User: The target is a peptidylprolyl isomerase, an enzyme that speeds cis–trans interconversion of peptide bonds preceding proline.

Target sequence: MRLEAVRCVAVLLLAVSCTAEEEKKKEKVKKLQIGVKKRVDNCTLKSRRGDLLHMHYAGKLEDGTEFDSSYPRGQPLTFTLGSGQVIRGWDQGLIGMCEGEKRKLVIPSDLGYGASGAPPKIPAHATLVFEVELVKIERKEEL

Starting 70-residue minibinder: DEEYLERLAREAMRMMRRLIREIRKNPEEANRLVIMHHYAKYKRMSKRGSPEFKELFKEFERVAREFLAQ

Computed backbone of the complex, before any changes:
């Protein structure tokens, strides 16, 4: 009898704990998170607003489902940093990056595709996980 | 102000027409992340857009969704 009562109480406590953890997970990602996966020491040229960047990437949803990658195509994406050509999480998260550096970006939906998503592969309100590799910086001098 | 919003809408419509042309003409060179970004942006804008904007967005949405599904 005492062991049965203990098991019932433990199950109820675990169920409550699981519910609380799920609610915390829903609030997990509110800000852009930037992790350096591969550092490049002593680089003097770091990406800034206005640079033309050549970027390899792999993009995944929070559950690990890959929605796009440049690697199978063999050709990096080219875009102007800070210009609004890409999502805000990229324009913010790729500042100060060295050639050859690899980063992991965890992008809340407000800095990604928002409530609209990008069908068919990106649902509404999606948190995005990008692994990126800066291949080349093109900067107009003179200027 | 209202003039600023109208200018943004006209610029968005010009961009949608450009992206449609790029997808149709050179789908292998079309930039998937750029198209995803603009699709999400213009989908939000179309909710309060003019009838002309909504009509263009329906065409852009069809073209972009088909391209992104490949």
């Amino acid at each position: 009898m005492r062991l049965e009562a203990v098991r019932c109480v433990a199950v109820l406590l675990l169920a409550v704990s699981c519910t609380a953890e799920e609610e915390k997970k829903k609030e997990k990602v509110k800000k852009l998170q930037i992790g350096v996966k591969k550092r490049v020491d002593n680089c003097t040229l770091k990406s800034r607003r206005g640079d033309l960047l050549h970027m390899h990437y792999a993009g995944k949803l929070e559950d690990g489902t890959e929605f796009d990658s440049s690697y199978p195509r063999g050709q990096p994406l080219t875009f102007t940093l800070g210009s609004g050509q890409v999502i805000r999480g990229w324009d913010q998260g790729l500042i100060g990056m060295c050639e050859g550096e690899k980063r992991k970006l965890v992008i809340p939906s407000d800095l990604g595709y928002g409530a609209s998503g990008a069908p068919p592969k990106i649902p509404a309100h999606a948190t995005l996980v990008f692994e990126v590799e800066l291949v080349k910086i093109e900067r107009k001098e003179e200027l | 102000d209202e003039e600023y919003l109208e200018r943004l809408a006209r610029e968005a419509m010009r961009m949608m027409r450009r992206l449609i042309r790029e997808i149709r003409k050179n789908p292998e060179e079309a930039n998937r992340l750029v198209i995803m970004h603009h699709y999400a942006k213009y989908k939000r804008m179309s909710k309060r857009g003019s009838p002309e904007f909504k009509e263009l967005f329906k065409e852009f949405e069809r073209v972009a969704r088909e391209f992104l599904a490949q």

What is the site like?

Expert: It is a hydrophobic pocket lined by target Tyr57, Phe67, Trp90, Tyr113 and Phe130, bordered by Asp68, Arg73 and a loop from Ser116 to Ile122. The binder presents Leu33, Met36 and His37 from helix 2. All structures and effects here are computed predictions, not measurements.

User: Is A40D likely to harm binding?

Expert: Yes, it is predicted to be harmful. Binder Ala40, in helix 2, grazes target Tyr113, Ser116 and Gly117, whereas the mutant cannot be placed reliably. A carboxylate may be hard to accommodate there. The parent sequence, which changes only when a mutant improves on it, keeps alanine.

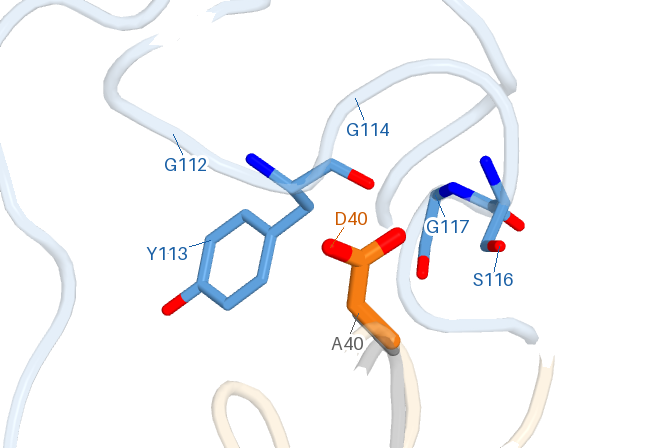
A40D overlaid on the parent's pose, with the old side chain gray, the new one orange, and target residues including Tyr113, Ser116 and Gly117 blue. In every panel, a dashed line is a polar contact in that particular model; the text counts only contacts that most of the models share.

User: How does R32K change binding?

Expert: It greatly boosts predicted binding and joins the parent sequence. In helix 2, arginine forms a salt bridge with target Asp68 but sits near positive Arg73 and Lys121. Lysine still touches Asp68, without the bridge, and avoids Arg73, while binder Met36 gains target Ile122. Less bulk and repulsion may outweigh the lost bridge.

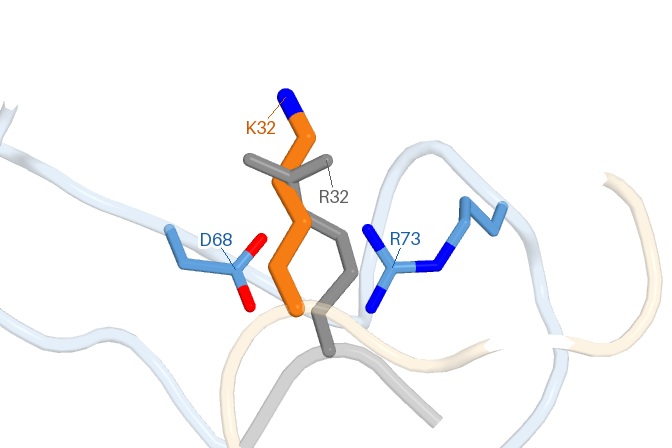
R32K beside target Asp68 and Arg73.

User: Does N31Y favour or disfavour binding?

Expert: It disfavours modelled binding. Binder Asn31, in a loop, hydrogen-bonds to target Tyr57 and touches Leu77. Tyrosine reaches further, to target Arg73 and the Gln75 and Pro76 backbone, but loses the Tyr57 hydrogen bond, which may matter more.

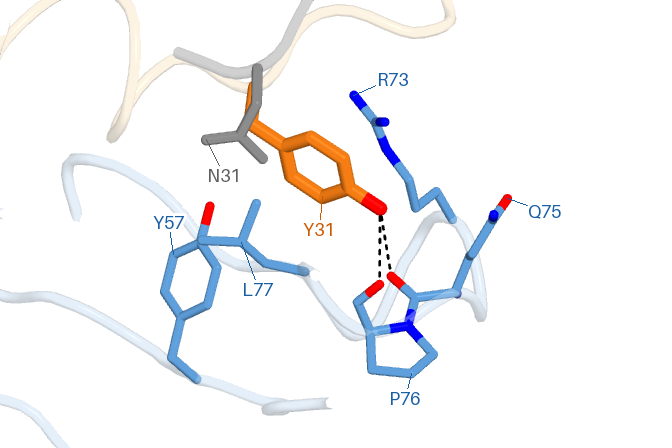
N31Y with target Tyr57, Arg73, Gln75, Pro76 and Leu77.

User: Is M36Y likely to be harmful?

Expert: Yes, the predicted harm is large. Binder Met36 nestles among target Phe67, Tyr113, Ala118 and Ile122, and with tyrosine no dependable complex emerges. A rigid ring probably cannot fit where flexible methionine does.

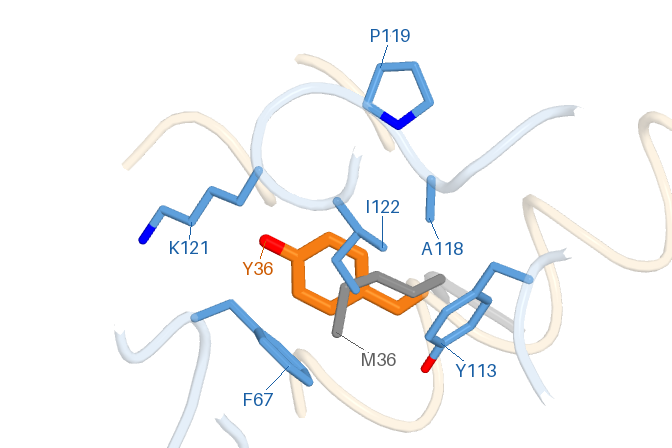
M36Y among target Phe67, Tyr113, Ala118 and Ile122.

User: What does R65Y do to binding?

Expert: It boosts computed binding and is carried forward with R32K. Binder Arg65, in helix 3, touches target Pro119, while tyrosine also covers Pro120. Aromatic rings stack well against prolines, which may explain the gain.

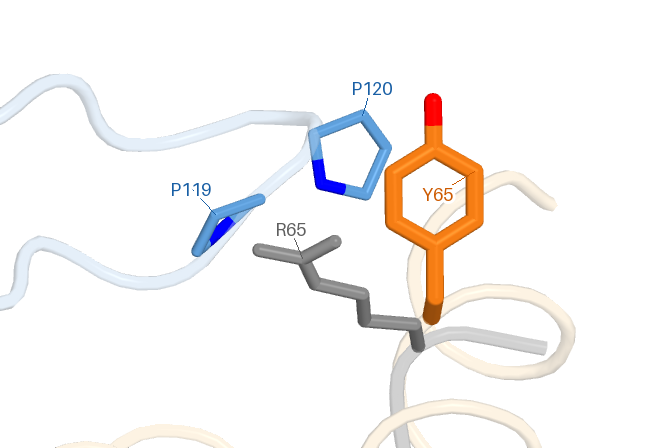
R65Y beside target Pro119 and Pro120.

User: Is Y65E favourable or unfavourable?

Expert: It is predicted to be strongly unfavourable. Glutamate only skims the target prolines that tyrosine covers, and a new contact between binder Val34 and target Leu77 apparently cannot compensate.

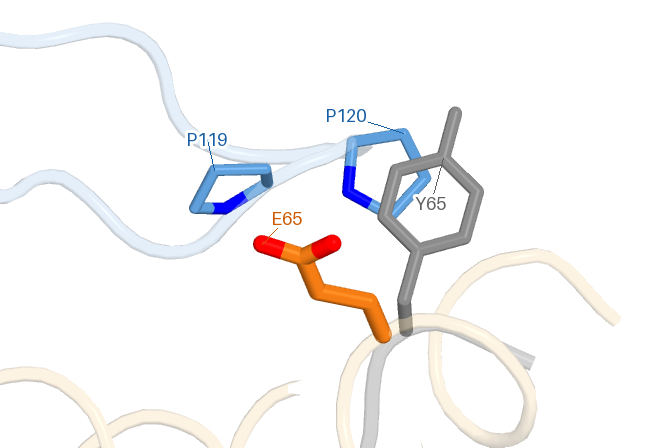
Y65E beside target Pro119 and Pro120.

User: Would K32R hurt binding?

Expert: Yes, a large loss is expected. The salt bridge to target Asp68 returns, but so does the nearby like charge of Arg73. Binder Tyr39 also loses target Gly117, and binder Tyr65 and Ala69 lose target Pro120.

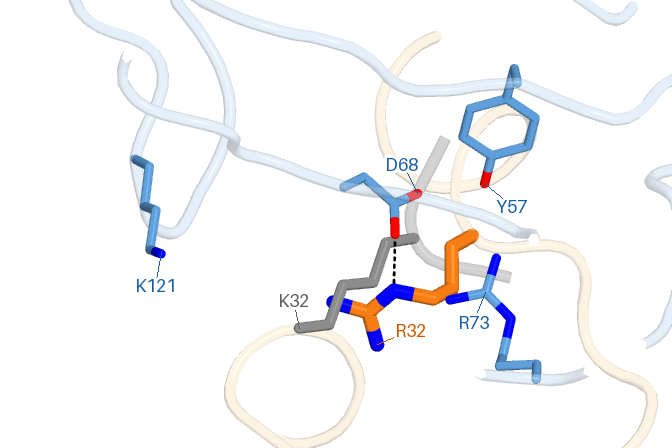
K32R with target Tyr57, Asp68, Arg73 and Lys121.

User: Briefly, how does V34N affect binding?

Expert: It sharply erodes predicted binding. Valine, in helix 2, only brushes target Leu77, while asparagine hydrogen-bonds to the target's Gln85 backbone. However, binder Leu33 loses Leu77, and binder Tyr39 loses target Gly117 and Ala118, suggesting that the helix shifts.

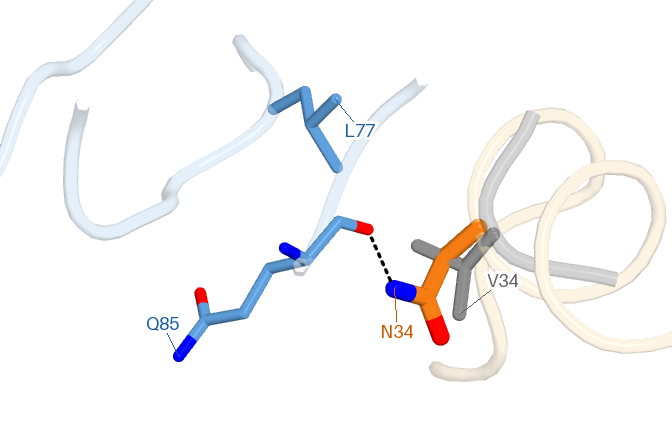
V34N with target Leu77 and Gln85.

User: Does A69S help or hinder binding?

Expert: It does neither in the predictions, so alanine stays. Binder Ala69, in helix 3, rests against target Pro120. Serine loosens that contact, which seems to contribute little.

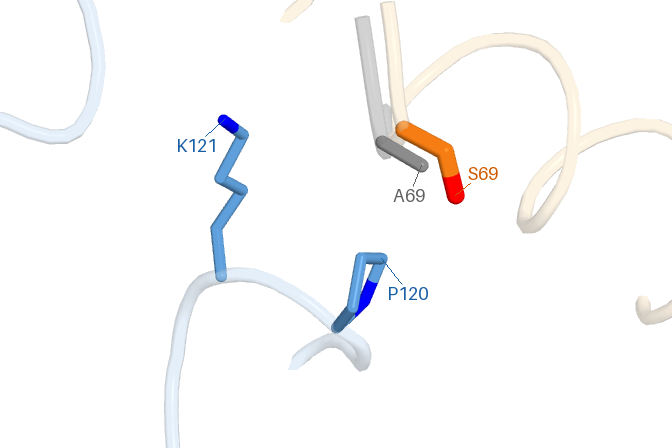
A69S near target Pro120 and Lys121.

User: Is K32S likely to be harmful?

Expert: No, it is predicted to be about neutral, and lysine stays. Serine replaces lysine's packing against target Asp68 with a hydrogen bond and removes the charge near target Lys121. The binder's Leu33 backbone also bonds to Asp68, while its Ala69 loses target Pro120. These changes may cancel out.

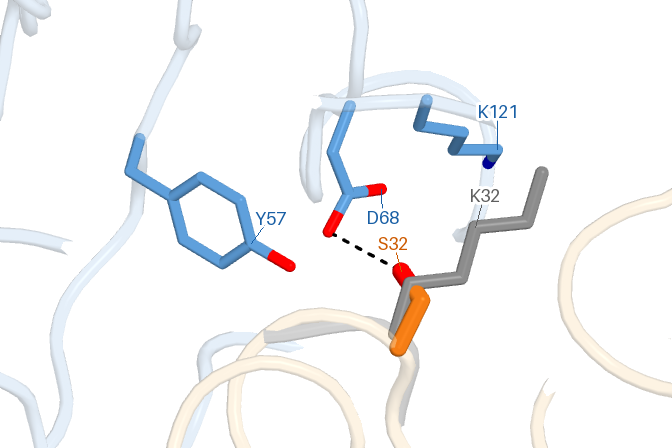
K32S with target Tyr57, Asp68 and Lys121.

User: How does L68F alter binding?

Expert: It greatly erodes modelled binding. Leucine, in helix 3, lies at the fringe of target Pro119, Pro120 and Lys121. Phenylalanine presses against the prolines, but binder Tyr39 loses target Gly117 and Ala118, and binder Leu33 loses target Leu77. The ring may nudge helix 2 out of position.

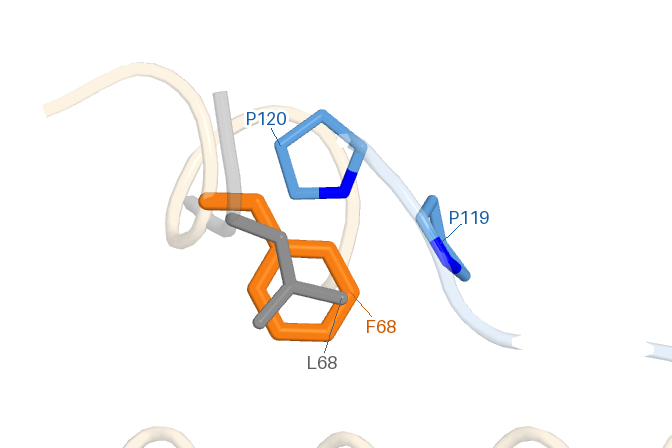
L68F beside target Pro119 and Pro120.

User: Does Y39F favour or disfavour binding?

Expert: It disfavours predicted binding. Either ring at this helix 2 position lies against target Gly117, Ala118 and Pro119, so the contacts do not explain why the hydroxyl matters.

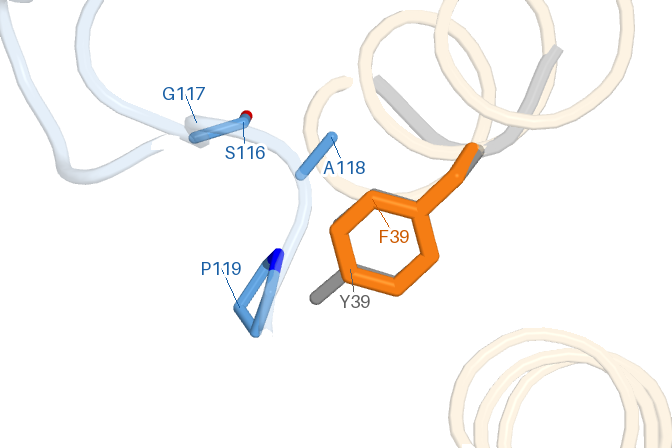
Y39F along target Ser116, Gly117, Ala118 and Pro119.

User: Is K32Y likely to damage binding?

Expert: Yes, the computed loss is large. Tyrosine touches target Asp68, as lysine does, and also leans on target Lys121. Yet binder Tyr39, Lys43 and Ala69 lose target Gly117, Ser116 and Pro120, respectively. As with arginine, a bulky end group may disturb the fit along that loop.

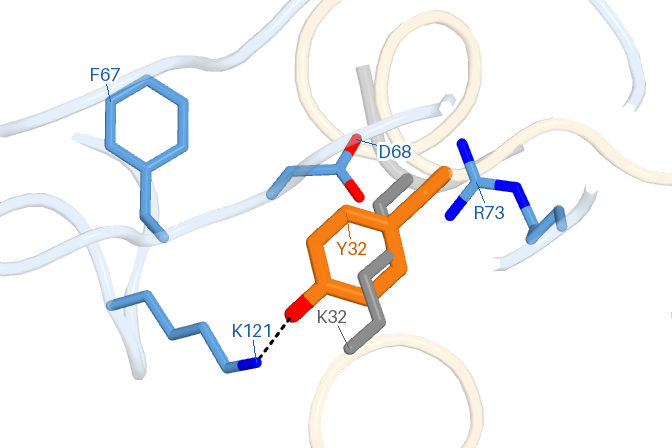
K32Y with target Phe67, Asp68, Arg73 and Lys121.

User: What effect does A69R have?

Expert: It leaves predicted binding about as is, and is not adopted. Arginine trades alanine's contact with target Pro120 for glancing ones with Pro120 and Lys121, again suggesting a tolerant position.

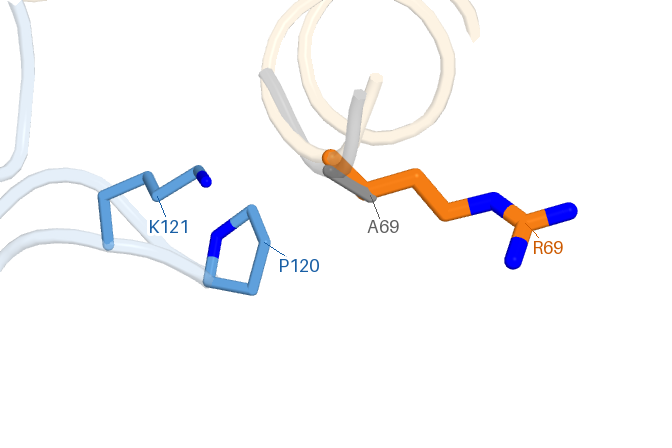
A69R near target Pro120 and Lys121.

User: Does M36F work for or against binding?

Expert: It is predicted to work strongly against it. Phenylalanine keeps methionine's partners and adds target Lys121, but binder Tyr39 loses target Gly117 and binder Ala69 loses target Pro120. The ring perhaps fits only at its neighbours' expense.

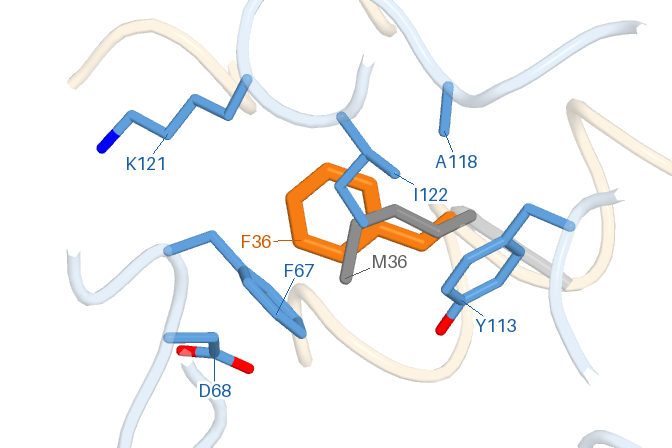
M36F among target Phe67, Tyr113, Ala118, Lys121 and Ile122.

User: Would M36P be harmful?

Expert: Yes, severe harm is predicted. Methionine sits against target Phe67, Tyr113, Ala118 and Ile122, whereas this mutant has no reliable bound arrangement. Proline is probably too short for the space and, lacking a backbone NH, may distort helix 2.

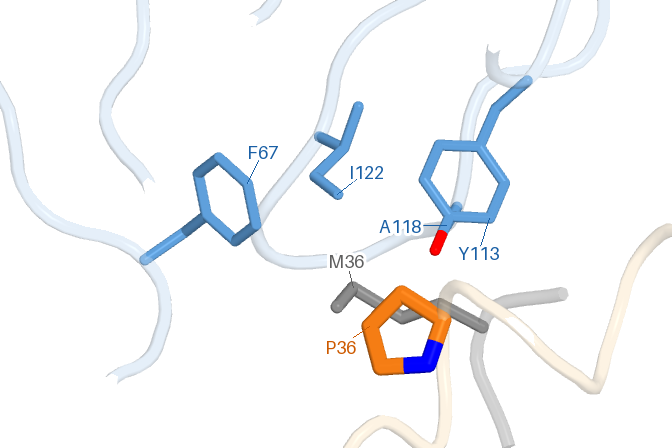
M36P among target Phe67, Tyr113, Ala118 and Ile122.

User: Which design comes out best?

Expert: The R32K/R65Y mutant does, with far better predicted binding than the start and a confidently modelled interface.

Its sequence: DEEYLERLAREAMRMMRRLIREIRKNPEEANKLVIMHHYAKYKRMSKRGSPEFKELFKEFERVAYEFLAQ

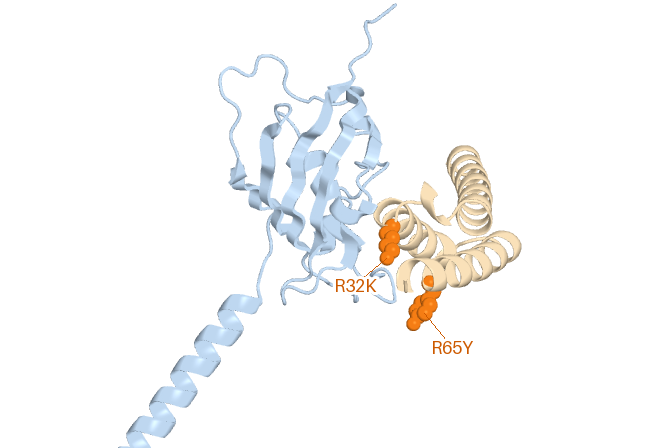
The final complex, with the target pale blue, the binder pale orange and the R32K/R65Y side chains as orange spheres.

User: What does this target want from a binder?

Expert: The predictions favour hydrophobic anchors on helix 2. Binder Leu33 meets target Tyr57, Leu77, Trp90 and Phe130, while binder His37 lies along target Gln85 to Ile87 and hydrogen-bonds to the Gly84 backbone, though neither anchor is tested by mutation. Binder position 36 favours flexible methionine over aromatics or proline.

Around that core, the predictions favour binder tyrosines at 39 and 65 against the target's proline-bearing loop, asparagine at 31 for its hydrogen bond, and lysine or serine at 32 beside target Asp68. Binder position 69 tolerates alanine, serine or arginine.

They argue against arginine or tyrosine at binder position 32, asparagine at 34, aspartate at 40, glutamate at 65 and phenylalanine at 68. An added local contact tends not to pay when the fit along the target's Ser116 to Ile122 loop loosens with it.